# Designing a minibinder against a chytrid methyltransferase

The starting design was a 63-residue minibinder that laid its second and third helices across a largely helical face of its target, a DNA-binding methylated-DNA–cysteine S-methyltransferase from Chytridiomycota incertae sedis (possibly one domain of it).

Target sequence: MAEYEDFRRKVLAAIRQIPEGKVTTYGHVAKLVGKPKHSRHVGAILRTLTRAEEGDVPWQRVINHRGRVSLRDPRDSVRRQAEILQAEGVEIHQDEWLQWTVSLRRHGWFPEARDIRL

Starting design: DADEDEEDEDDYFDRIIDLIDRLRDRSGDNEGGTRTLREIMYLLFLLDSKADENEDEAEEEEQ

Predicted structure:
């Protein structure tokens, strides 16, 4: 239990440090906290945030490694994430399958663990 | 989609998370449901951590 709670705390701490106008990936967050094979747990944490955490944690700034906004199955959640990112100055495009995408080259934030505070 | 940094055999993981989401929607914000969610997330975390430690057991995935 303590190791998981430490992991969860560090995941949220890393996500809080993503600059406005930037995004990162689930896999990179997992790498930053020292658990590179636990990227799916980063996604699960973000899907299960408390209501208070939803207002405090910039969950919208985490997307998949292909640049797709795709965290939850409900259409409102995906559209809401895209709208918030656009308001932050992130360019959103649609691919050929009408999925919302972000250029990781232009908007990506991929620091090393030494460059962030956990 | 082979490069998503996720294991493709994670059907059970995603199904468990979906069940937890549905239970959370039914239960609202009660403390019993939150504790149960945390315990399930913890067990899933432990399973993945043990898989990392048992690299020699990669072939057991066929079983």
């Amino acid at each position: 239990m303590a190791e998981y709670e430490d992991f969860r705390r560090k995941v949220l701490a890393a996500i809080r440090q993503i600059p406005e106008g930037k995004v990162t990936t689930y896999g990179h967050v997992a790498k930053l906290v020292g658990k590179p094979k636990h990227s799916r747990h980063v996604g699960a944490i973000l899907r299960t945030l408390t209501r208070a955490e939803e207002g405090d944690v910039p969950w919208q700034r985490v997307i998949n490694h292909r640049g797709r906004v795709s965290l939850r199955d409900p259409r409102d959640s995906v559209r809401r994430q895209a709208e918030i990112l656009q308001a932050e100055g992130v360019e959103i495009h649609q691919d050929e399958w009408l999925q919302w995408t972000v250029s990781l080259r232009r908007h990506g934030w991929f620091p090393e663990a030494r460059d962030i505070r956990l | 989609d082979a490069d998503e940094d996720e294991e493709d055999e994670d059907d059970y993981f995603d199904r468990i998370i979906d069940l937890i989401d549905r239970l959370r929607d039914r239960s609202g914000d009660n403390e019993g449901g939150t504790r149960t969610l945390r315990e399930i997330m913890y067990l899933l975390f432990l399973l993945d951590s043990k898989a990392d430690e048992n690299e020699d057991e990669a072939e057991e995935e066929e079983q």

Binder helix 2 placed F13 and I17 against target A44 and paired D21 with target R47. On helix 3, M41 and F45 rested on target Y4, while binder D48 engaged target R40 and H41.

Every structure here was predicted, and every outcome came from a computational model's assessment of the interface, with nothing measured. Each variant was made from the best design so far, the incumbent, and compared with it. Residues belong to the binder unless labelled as the target's.

## Polar contacts along both helices

The first variant, R38Q/D48N, was inferior by the score, and the starting design stayed. R38 had formed a salt bridge with target E5, and D48 another with target R40. Neutral amides cannot supply such charge pairs, a plausible cause, but the variant could not be placed on the target with confidence.

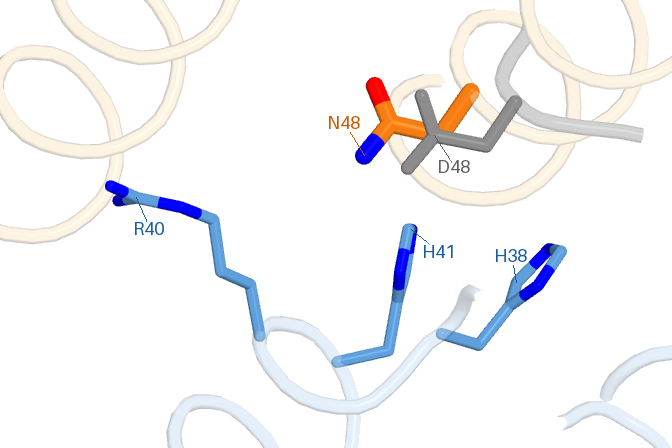
D48N is shown with target H38, R40 and H41, the old side chain in gray, the new in orange and the target's residues in blue. Here and below, any dashes link polar atoms that lie close in one sampled model; only those that persist from model to model count as bonds in the text.

Y42K/D52Y proved superior by the score and became the incumbent. Y42 had hydrogen-bonded to the backbone of target M1; lysine instead formed a salt bridge with target E5 while staying against target Y4. D52 had only rested on target K37, whereas tyrosine also hydrogen-bonded to that residue's backbone and reached target H38. Either mutation, or both, may have helped.

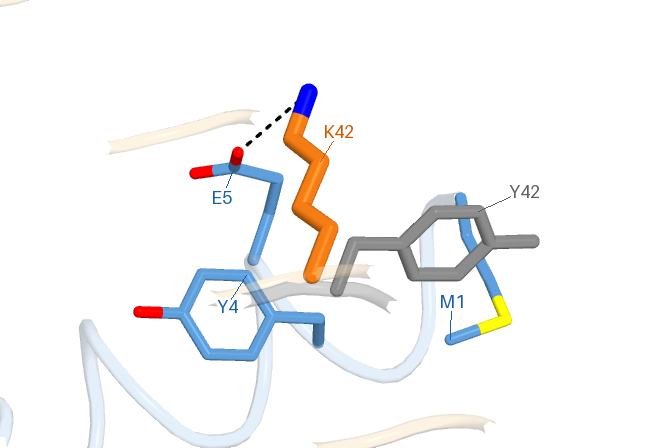
Y42K is shown with target M1, Y4 and E5.

D21E, on helix 2, was also superior and was carried forward. Glutamate kept the salt bridge with target R47 and added packing against it, suggesting that the extra methylene gave a better reach to the arginine.

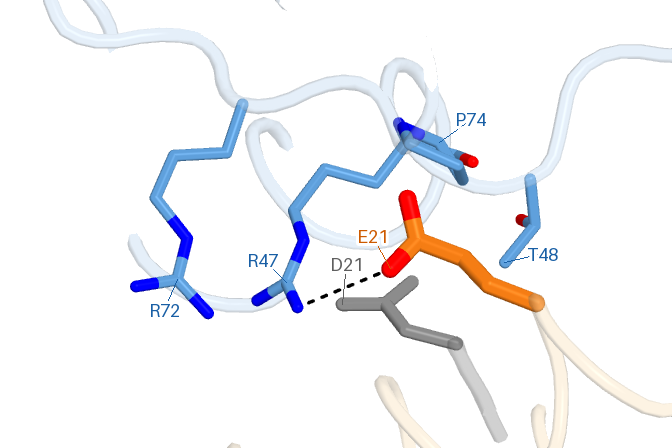
D21E appears beside target R47, T48, R72 and P74.

## Helix 3 and the loop before helix 2

By the score, F45I/Y52P was far inferior. The F45 ring had touched target E3, Y4, F7, H38 and H41, but in the shifted pose isoleucine reached only target Y4 and H41. Proline lost the tyrosine's hold on target K37 and H38, and may also have disturbed the helix.

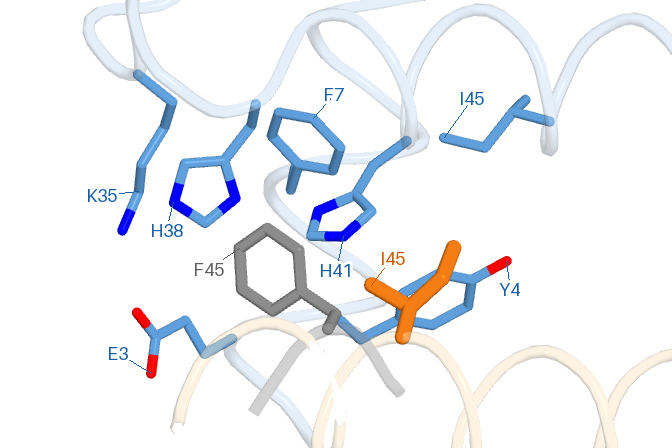
F45I is drawn among target residues including Y4, F7, H38 and H41.

The loop mutation D10N was superior by the score and was kept. D10 had paired with target R40 at the start but by now had no stable partner, and asparagine found none either. K42 gained packing on target M1, yet the contacts offered no clear explanation.

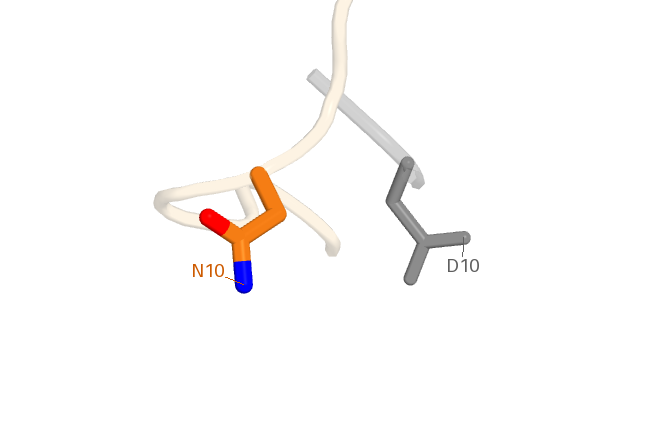
D10N is shown with the old binder laid onto the new pose and no target residue near enough to draw.

L46K, on helix 3, gave an inferior variant. Neither side chain held steadily to the target. Elsewhere, K42 gained a salt bridge with target E5 and R24 lost a hydrogen bond to the backbone of target R47, leaving the cause uncertain.

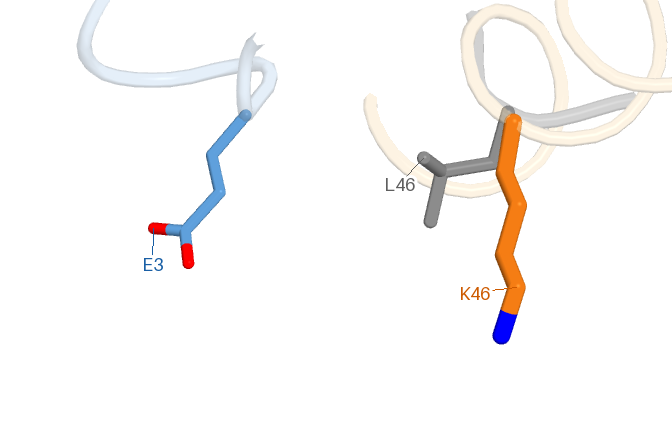
L46K appears with target E3.

## The central patch and its flanks

I20L/M41L was far inferior by the score. On helix 2, I20 had packed on target T48, a contact leucine lost. On helix 3, M41 had spanned target Y4, A44 and I45, whereas leucine met target A44 and T48, and the binder moved. Both mutations preserved hydrophobicity, so shape probably mattered.

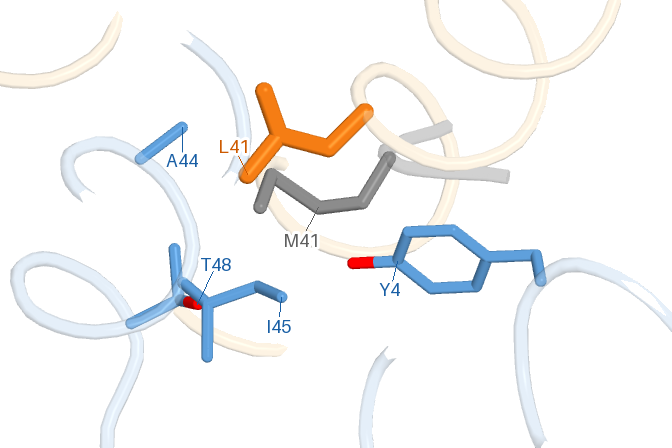
M41L is shown with target Y4, A44, I45 and T48.

The pair I20L/D48S was likewise far inferior. Position 20 again let go of target T48, and the pose changed. D48 had made a salt bridge with target R40 and a hydrogen bond with target H41, while the shorter, neutral serine merely grazed target H38 and H41. The separate costs could not be assigned.

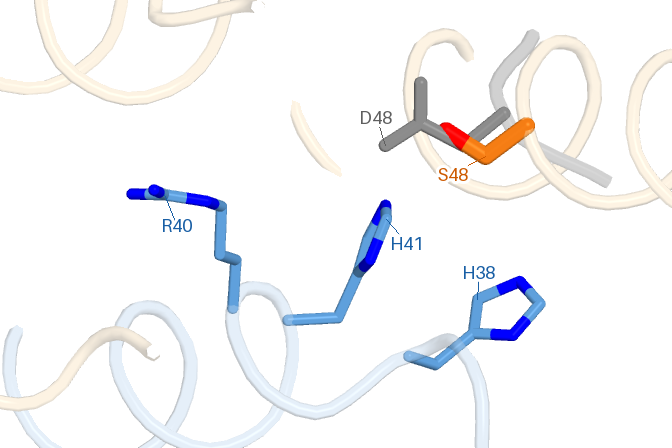
D48S is drawn beside target H38, R40 and H41.

With D1Q/F13Q, the design was inferior by a wide margin, and no reliable pose emerged. D1 had only brushed target R47, whereas F13 had lain across target R40, H41 and A44. Losing the ring therefore seemed the likelier cause, though this variant did not isolate it.

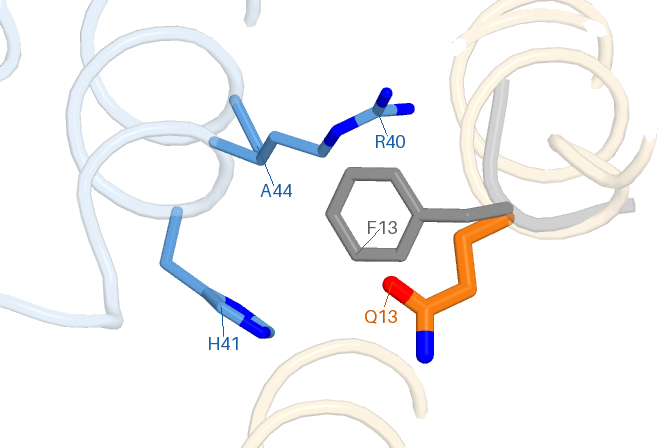
F13Q appears with target R40, H41 and A44.

D48E/Y52R came out far inferior by the score. Glutamate packed on target H38 and H41 but, despite its charge, lost aspartate's salt bridge and hydrogen bond. Arginine still touched target K37, without tyrosine's backbone hydrogen bond or its contact with target H38. The binder shifted and R24 lost its bonds to the target backbone, suggesting effects that reached helix 2.

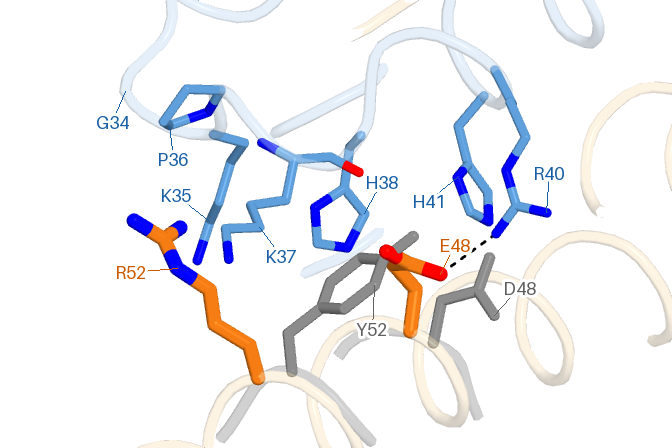
D48E and Y52R are shown with target residues including K37, H38, R40 and H41.

M41A/D48Q was also greatly inferior. Alanine scarcely reached target H41 and A44, giving up methionine's packing on target Y4 and I45. Glutamine retained the hydrogen bond to target H41 but not the salt bridge with target R40. Either loss could have driven the accompanying change of pose.

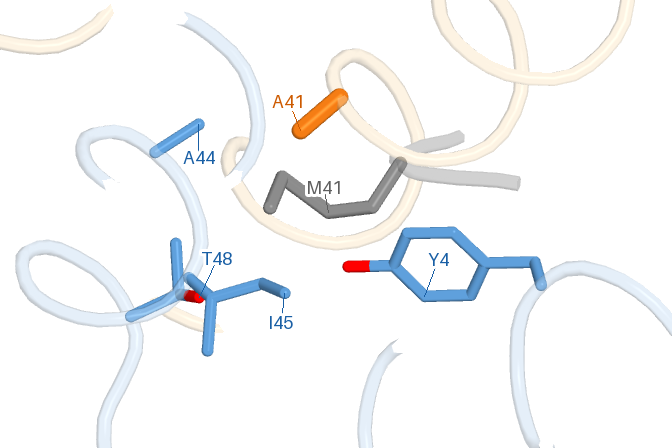
M41A is drawn with target Y4, A44, I45 and T48.

## Charged residues at the edges

The single mutation D14A, on helix 2, was far inferior by the score. D14 had made only glancing contact with target R47, and alanine made none that lasted. So small a contact change did not explain the size of the result, although an acid near this arginine may have supplied longer-range attraction.

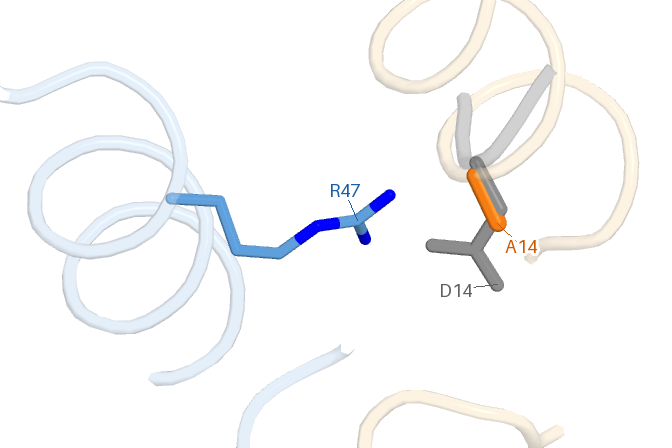
D14A appears beside target R47.

D5K/R38K was inferior to the incumbent. On helix 1, D5 had hydrogen-bonded to target H65 and paired with target R66; the charge reversal removed both contacts. At position 38, lysine lost arginine's packing on target Y4 and R8 and its salt bridge with target E5, yet remained near the positive charge of target R8. Both mutations plausibly cost something.

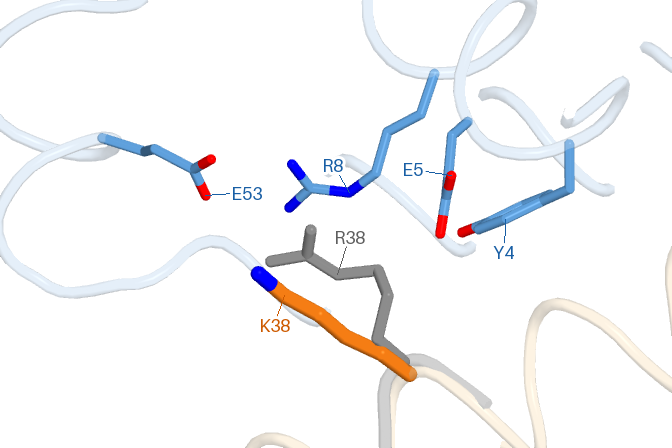
R38K is shown with target Y4, E5, R8 and E53.

E21D, restoring the starting residue, was far inferior by the score. In this design the shorter acid lost the salt bridge with target R47 and sat near the like-charged target D73. Together with D21E, this suggested that position 21 benefited from glutamate's length.

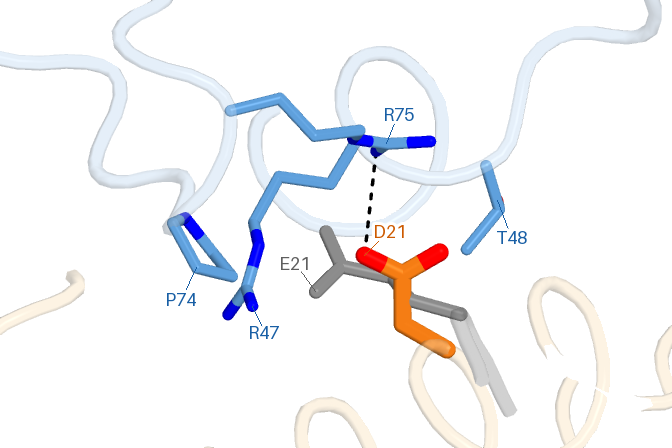
E21D is drawn with target R47, T48, P74 and R75.

## Side chains along the two contact helices

M41L alone was far inferior. Leucine kept contact with target A44 but lost target Y4 and I45, and the pose moved. This isolated a cost at position 41, where long, unbranched methionine probably reached a surface that leucine and alanine could not.

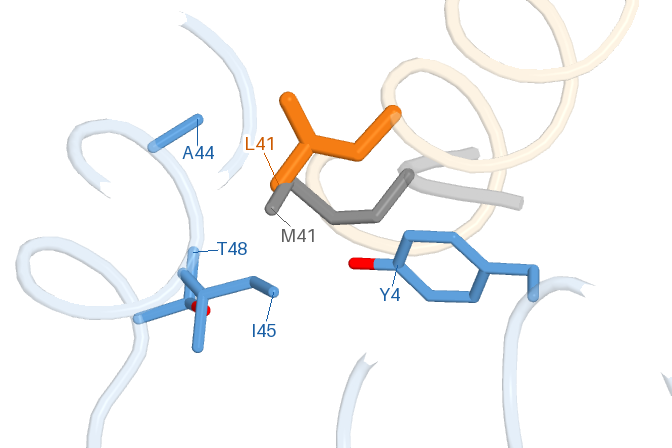
M41L appears among target Y4, A44, I45 and T48.

D18G/L37I was superior by the score and took over as incumbent. On helix 2, glycine exchanged a salt bridge with target R47 for a faint touch. On helix 3, isoleucine just reached target T48, where leucine had lacked a stable contact. These contacts did not account for the gain, and neither mutation was tested alone.

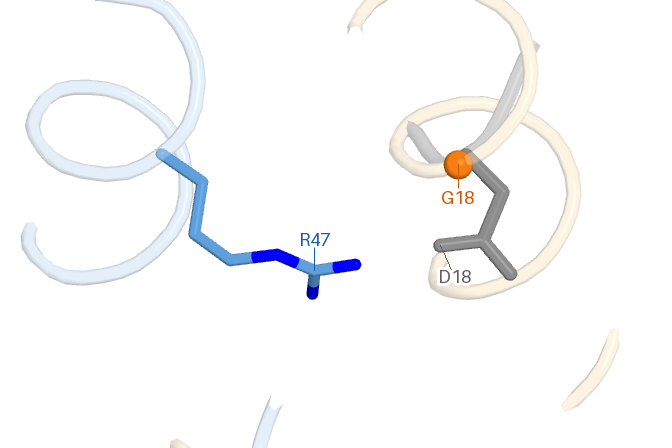
D18G is shown with target R47.

Against this incumbent, Y52H was far inferior. Histidine still packed on target K37 and H38 but lacked the hydrogen bond to the backbone of target K37. Aspartate, proline and arginine had lacked it too, pointing to the reach of the tyrosine hydroxyl as the likely advantage.

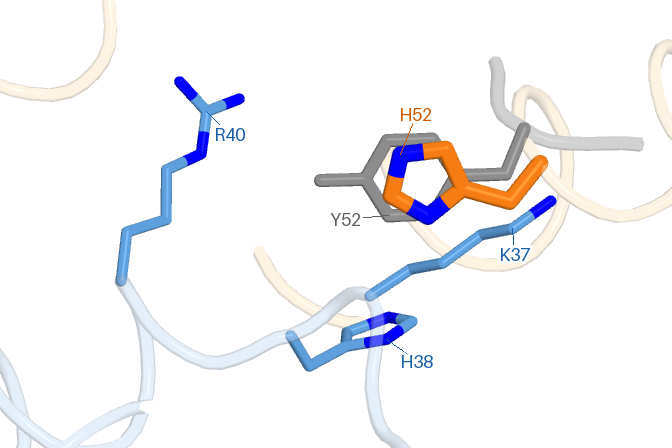
Y52H is drawn beside target K37, H38 and R40.

F13L turned out inferior by the score. Leucine held on to target R40 and H41 but lost target A44, and contacts around target T48 rearranged. The larger phenyl ring apparently covered this surface better.

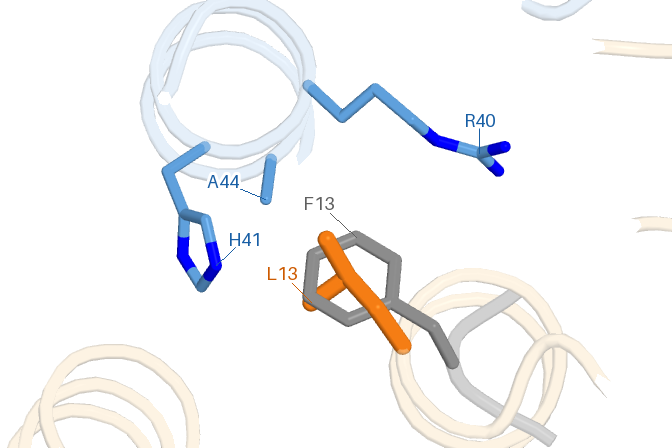
F13L appears with target R40, H41 and A44.

F13H/D56E was inferior by a large margin. Histidine kept only target R40 of phenylalanine's partners, and D48 lost its salt bridge with that arginine. On helix 3, either acid at position 56 paired with target K37. The smaller, more polar ring was thus the likelier cause, although D56E could not be cleared.

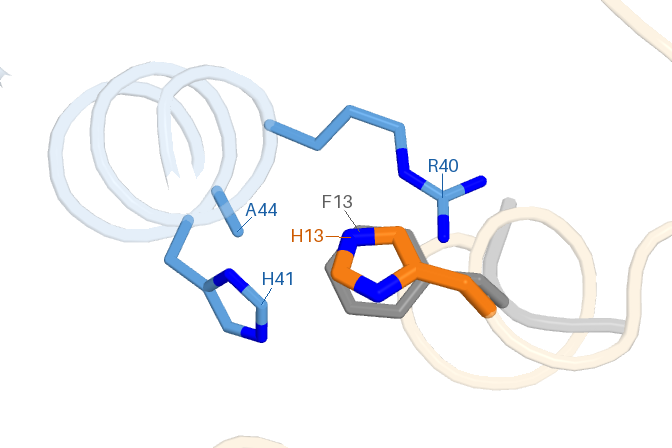
F13H is shown with target R40, H41 and A44.

## The whole interface

The best design was the incumbent established by D18G/L37I. It carried D10N/D18G/D21E/L37I/Y42K/D52Y, had a confidently predicted interface and was far superior to the start by the score.

Final design: DADEDEEDENDYFDRIIGLIERLRDRSGDNEGGTRTIREIMKLLFLLDSKAYENEDEAEEEEQ

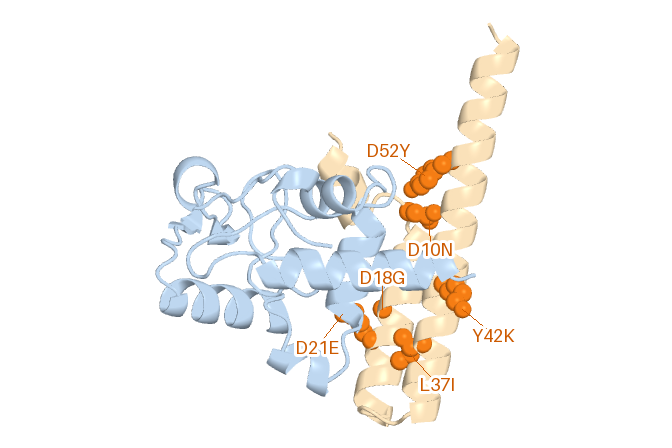
The final complex is shown with the target in pale blue, the binder in pale orange and side chains that differ from the start as orange spheres.

The predictions favored a hydrophobic center with particular shapes: methionine at 41 against target Y4, A44 and I45, and phenylalanine at 13 over target R40, H41 and A44. Around it, they favored aspartate at 14 and glutamate at 21, both finally paired with target R47, and tyrosine at 52, bonded to the backbone of target K37. Single mutations supported each of these choices.

Support for other contacts came only from paired mutations: F45 among the target's aromatic residues, I20 on target T48, K42 on target Y4, R38 with target E5, and D48 with target R40 and H41. Not every salt bridge was needed, since the best design did without that of D18. The predictions did, however, argue against shrinking the central side chains, making them polar or placing lysine at 46, and against assuming that conservative mutations such as M41L, E21D or Y52H would preserve predicted binding.